The starting design is a 64-residue minibinder that lays two helices against a bacterial WYL domain-containing protein.

Target sequence: MKRIGEYYRETVMSLPKKERELREFEHISDELTIERDLFGWQLYSDKKYIECRSEEEARYLRVFFSMGLNEIYVPKNDEYLKSILPELEKLKKRTDEIIDDYLYGILSRKKRAQIRHAVYMEITAQET

Starting binder sequence: MKTEAEEELEFLQELQEAIQRIIKRLEKSSSGSSSKARREYFSDLKKADKRLQRSIDFLEKLIQ

A model of the two together, with the target as the first chain:
Amino acid sequence: MKRIGEYYRETVMSLPKKERELREFEHISDELTIERDLFGWQLYSDKKYIECRSEEEARYLRVFFSMGLNEIYVPKNDEYLKSILPELEKLKKRTDEIIDDYLYGILSRKKRAQIRHAVYMEITAQET
Amino acid sequence: MKTEAEEELEFLQELQEAIQRIIKRLEKSSSGSSSKARREYFSDLKKADKRLQRSIDFLEKLIQ
């Protein structure tokens, strides 16, 4: 099973620069919600939001921004994005479960979240 | 082909390595900032590292 950082590097950072886009969202919450309105899709962190071009982009950004990142590259091609998204979500969920399972009872939920964010920042660090 | 136990071991090792890199970076920060929050954070990282090491040791013995 690939780890999420390895998967990101292999599927997104491997793309030519013109085929990926840096998305930025300065936020403070790791609880993100996806909303839909008449104009499109939004990804919310508390009262702040960023516009997304599709549900799939919103789901993709939620994976990484819920890790505590404020920026991440996203594929520009929508069909390619759709193709990598299921595995990405699966890897994120598995990572969260393992951190919680192994640190439960030793650290409070708040402290586990803090360590989870730091680990994700470390694992997804990019050397471009 | 890897078993579920072997995959979990590799995942735990990646998590521990990330934590250990953060710990080393904090130790090298010689600016002398020893706020209560920083000391608690460092302590939490050390607890996580120790817990992961015990789990890694257990899985390694189980897999042999």

On the binder's first helix, F11, L12, L15, A18, I19 and I22 cover a largely nonpolar target surface that includes I98, I99, Y102, A118 and V119. Charged residues around them pair with target R3, R94 and E122. The second helix rests along the target from Y102 to I115. All structures and effects on binding described here are computed, not measured.

## Design 1

What does E to L at position 14 do? It is predicted to be very harmful. On the first helix, E14 forms a salt bridge with target R3 and touches target I123. Leucine cannot pair with a charge, which may be why the binder is no longer placed reliably.

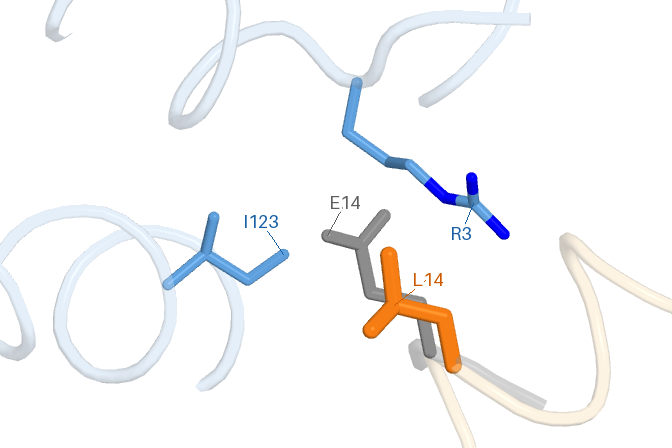
E to L at position 14 beside target R3 and I123, with the old side chain gray, the new one orange and target residues blue. Only one of the repeated predictions is pictured each time, with dashes for its possible hydrogen bonds; the description keeps to bonds found in a majority of the models.

## Design 2

How does E to M at position 7 fare with E to I at position 8? Predicted binding is far weaker. E7 touches target M1, while E8 pairs with target R94 and hydrogen-bonds to target Y102. Isoleucine can make neither bond, but the new arrangement is uncertain and either mutation could be responsible.

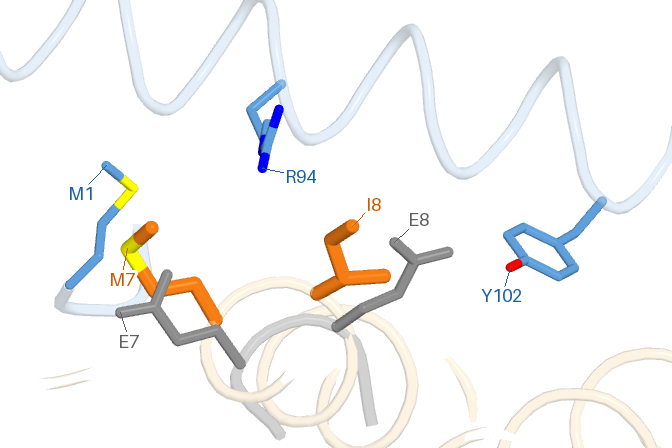
E to M at position 7 and E to I at position 8, with target M1, R94 and Y102.

## Design 3

What follows from D to K at position 44? The prediction is much weaker binding. On the second helix, D44 lies against target L107 and forms a salt bridge with target K111. No dependable complex emerges with lysine, plausibly because attraction becomes repulsion.

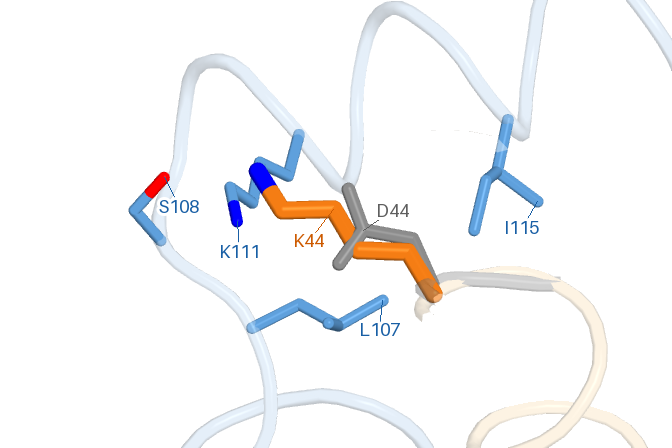
D to K at position 44, overlaid on the parent's pose, with target L107, S108, K111 and I115.

## Design 4

What about I to D at position 22? This is predicted to be very harmful, leaving the binder's placement uncertain. I22 rests against target A118 and E122. Aspartate probably gives up that packing while putting one negative charge beside another.

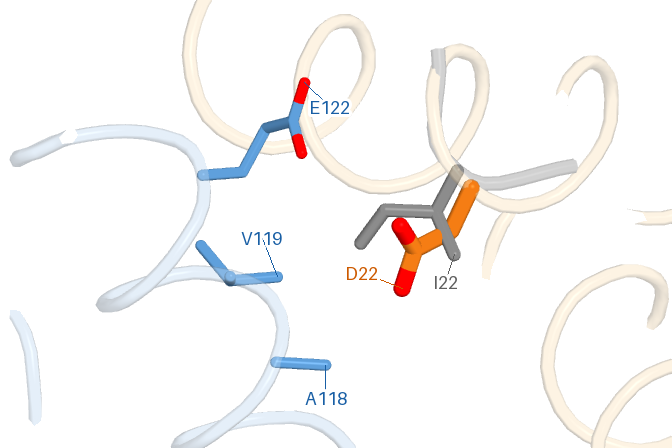
I to D at position 22, overlaid on the parent's pose, with target A118, V119 and E122.

## Design 5

What happens with L to V at position 12 and L to N at position 52? Predicted binding weakens greatly, with no trustworthy fit. L12 covers target I98 and Y102, and L52 grazes the same tyrosine. A shorter side chain and a polar one may leave this patch exposed, though their effects cannot be separated.

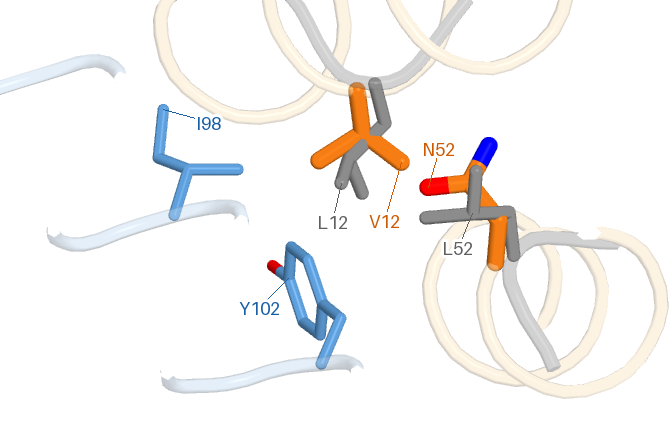
L to V at position 12 and L to N at position 52, with target I98 and Y102.

## Design 6

How does E to F at position 10 fare? It is predicted to be helpful. E10 only brushes target R3, whereas F10 lies across target M1, K2 and R3. The broad ring seems to suit this loop at the start of the target chain. Elsewhere, binder E8 gains contact with target I98, while binder R51 loses a hydrogen bond to the target backbone. This design becomes the parent sequence, on which new mutations are made and judged.

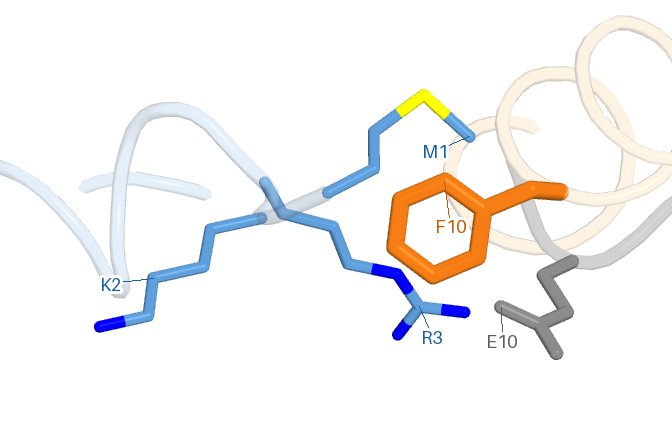
E to F at position 10, with target M1, K2 and R3.

## Design 7

What does E to Q at position 40 change? Predicted binding is weaker. Both side chains only skim target K111 from the second helix, so the contacts do not explain the result. Longer-range attraction to the lysine may be lost.

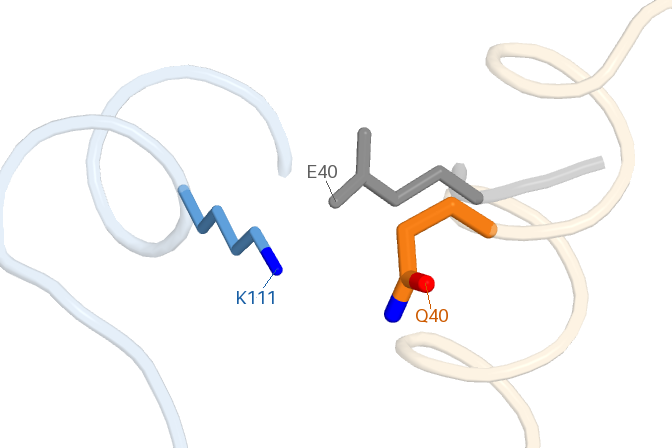
E to Q at position 40, with target K111.

## Design 8

What comes of E to L at position 17 with R to H at position 21? The pair is predicted to be very harmful. E17 forms a salt bridge with target R3, and R21 another with target E122. L17 makes no lasting contact, and H21 touches the glutamate without pairing with its charge. Either lost bridge could matter.

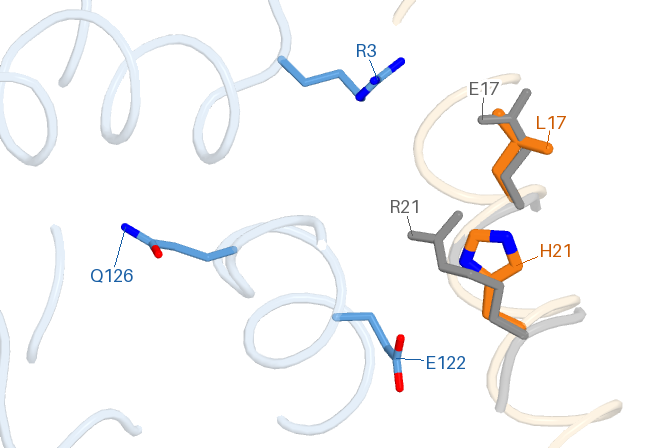
E to L at position 17 and R to H at position 21, with target R3, E122 and Q126.

## Design 9

What about R to K at position 51? It is predicted to be harmless, with binding about unchanged. Both long, positive side chains rest against target I106, which may explain the tolerance, although binder E8 loses its bridge to target R94. The parent sequence keeps R51.

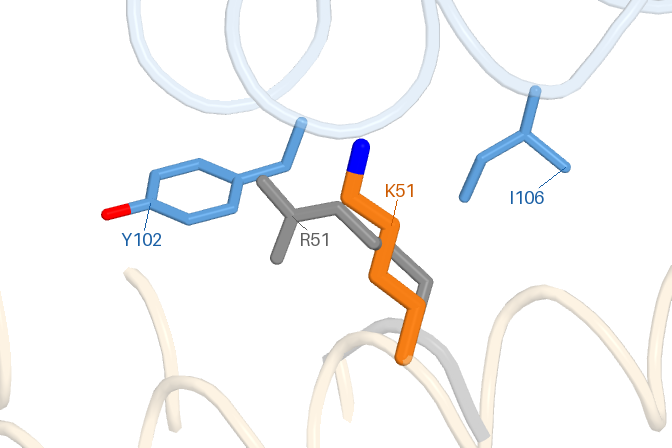
R to K at position 51, with target Y102 and I106.

## Design 10

How does E to W at position 8 turn out? Predicted binding is far weaker, and the binder cannot be placed with confidence. Bulky, neutral tryptophan cannot reproduce E8's salt bridge to target R94 and may disturb its contacts with target I98 and Y102. Since design 9 tolerates losing that bridge, fit or the hydrogen bond to Y102 may matter more.

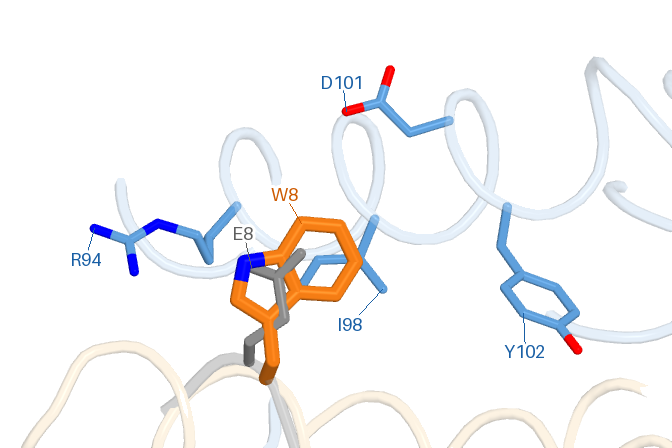
E to W at position 8, with target R94, I98, D101 and Y102.

## Design 11

What do F to I at position 10 and R to K at position 51 do together? They are predicted to be harmful. I10 keeps target M1 but loses target K2 and R3, while K51 touches target Y102 and I106. Because K51 alone changes little, reduced coverage of the loop is the likely cause.

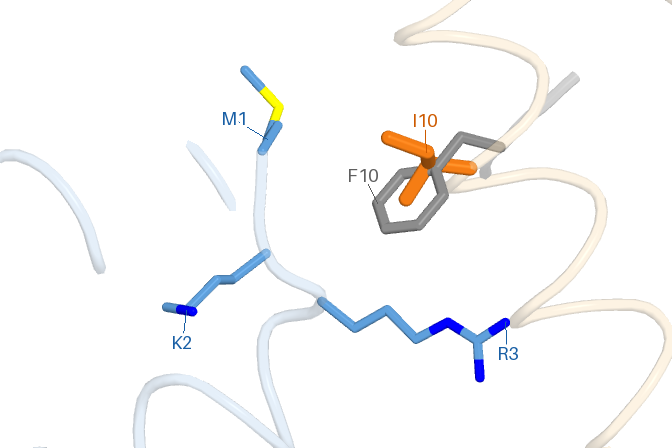
F to I at position 10, with target M1, K2 and R3.

## Design 12

What follows from L to F at position 12? Much weaker binding is predicted, without a reliable bound structure. L12 fits against target I98 and Y102. Phenylalanine is also nonpolar, so its larger, rigid shape is probably the difficulty.

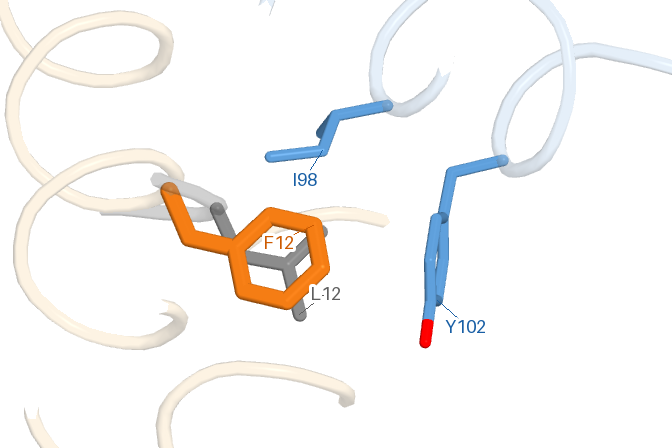
L to F at position 12, with target I98 and Y102.

## Design 13

How does L to I at position 15 fare with R to K at position 51? Predicted binding is stronger. L15 touches target I98, I99 and V119; I15 keeps the first two and trades V119 for target T95. K51 stays against target I106. Its small effect alone suggests that isoleucine, branching nearer the backbone, improves the fit, though I15 is not tried separately. Both mutations enter the parent sequence.

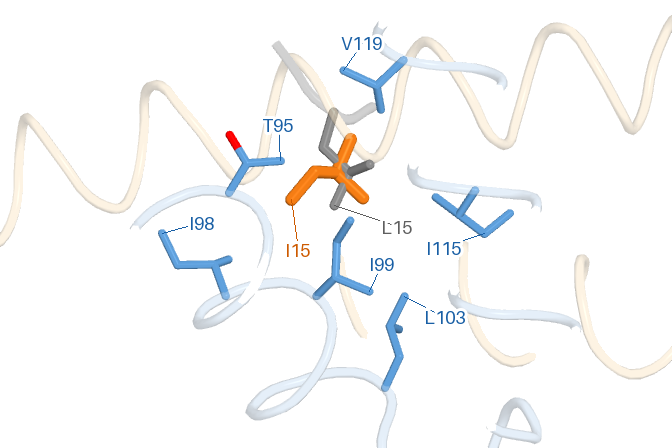
L to I at position 15, with target residues including T95, I98, I99 and V119.

## Design 14

What happens with A to S at position 18 and A to G at position 48? The combination is predicted to be very harmful. A18 touches target A118 and V119, while S18 touches target V119 and E122. A48 rests against target L107, but G48 merely grazes target L103 and I106. Serine adds polarity at a nonpolar surface, and glycine can loosen a helix, so either may contribute.

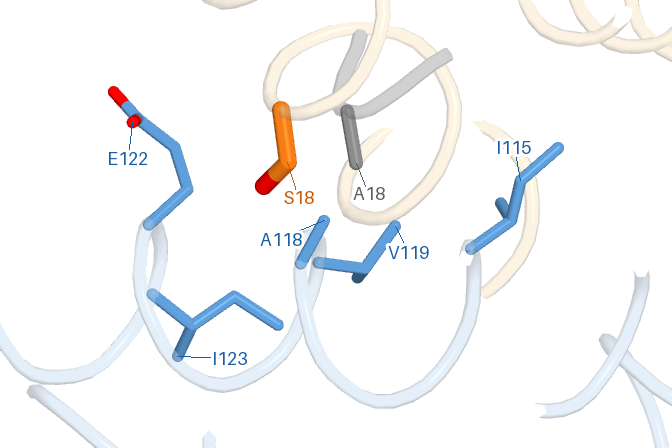
A to S at position 18, with target residues including A118, V119 and E122.

## Design 15

What does L to M at position 59 do? It is predicted to be helpful. Both side chains only brush target Y102 from the second helix, so direct contact offers no explanation. Among shifts elsewhere, binder E8 regains its bridge to target R94 as binder E7 loses one, binder F11 reaches target R3, and binder E14 hydrogen-bonds to the backbone of target G5. M59 joins the parent sequence.

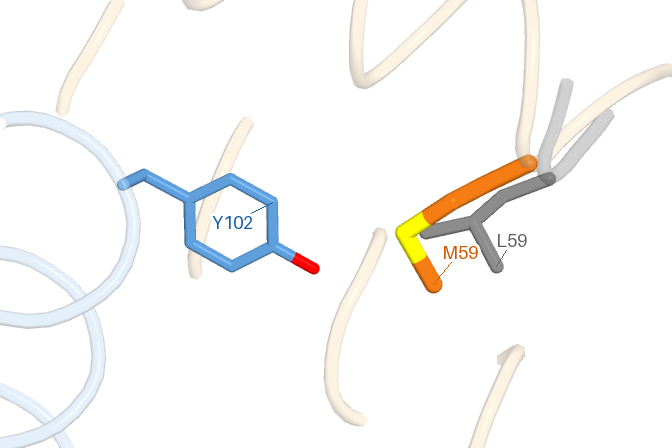
L to M at position 59, with target Y102.

## Design 16

What comes of E to D at position 14 with K to P at position 47? Predicted binding weakens sharply. The shorter D14 forms a salt bridge with target R3 but loses E14's contacts with target I123 and G5. Position 47 skims target I106 before and after, yet proline may distort the second helix. The two effects are not separated.

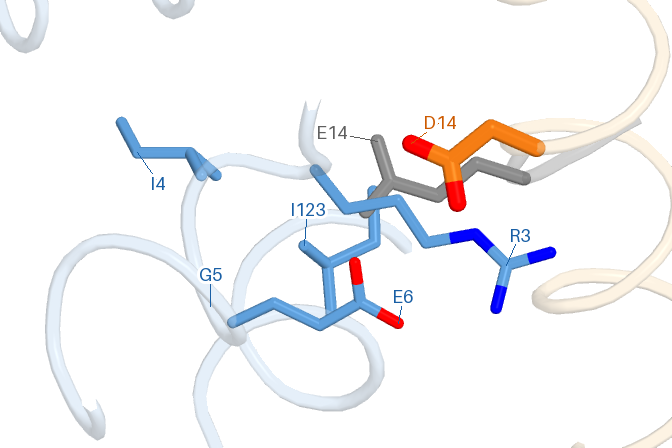
E to D at position 14, with target residues including R3, G5 and I123.

## Design 17

How does R to L at position 25 turn out? It is predicted to be very harmful. R25 forms a salt bridge with target E122, whereas L25 has no persistent target contact. Farther along the first helix, F11 loses target R3 and E14 loses its bond to target G5, suggesting that the bridge helps seat the whole helix.

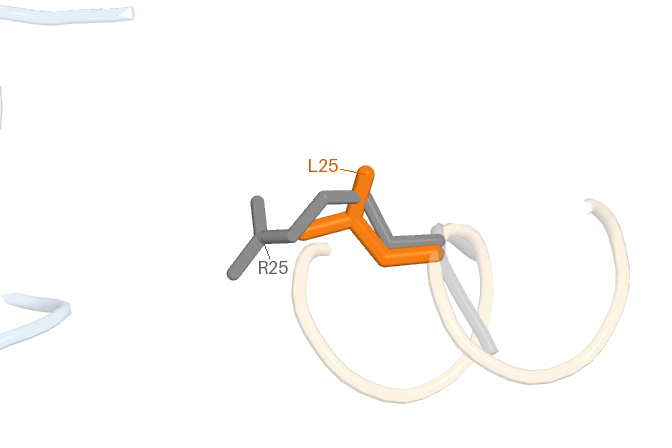
R to L at position 25, with the parent overlaid on the new pose and no target residue near enough to draw.

## The resulting binder

Design 15 is the best overall, with a confidently modelled interface and far stronger predicted binding than the start. It carries E to F at position 10, L to I at position 15, R to K at position 51 and L to M at position 59.

Final binder sequence: MKTEAEEELFFLQEIQEAIQRIIKRLEKSSSGSSSKARREYFSDLKKADKKLQRSIDFMEKLIQ

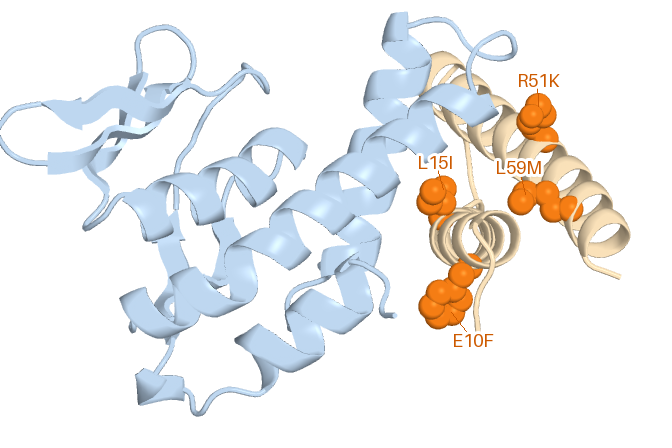
The whole final complex, with the target pale blue, the binder pale orange and side chains that differ from the start as orange spheres.

The predictions favor a closely fitted nonpolar face on the binder's first helix: F11, L12 and I15 around target I98, and A18, I19 and I22 around target A118 and V119. An aromatic ring is preferred at position 10, against the target's opening loop. On the second helix, Y41, L45, A48 and L52 extend the packing, position 51 accepts lysine or arginine, and methionine is favored at 59 for unclear reasons.

Around that face, the predictions favor acidic binder residues at 8 for target R94 and Y102, at 14 and 17 near target R3, and at 40 and 44 near target K111, with arginines at 21 and 25 for target E122. They argue against removing or reversing these charges, putting large rings at 8 or 12, or placing an acid at 22. Serine at 18 and glycine or proline in the second helix are also suspect, although that evidence, like that for 17 and 21, comes only from paired mutations.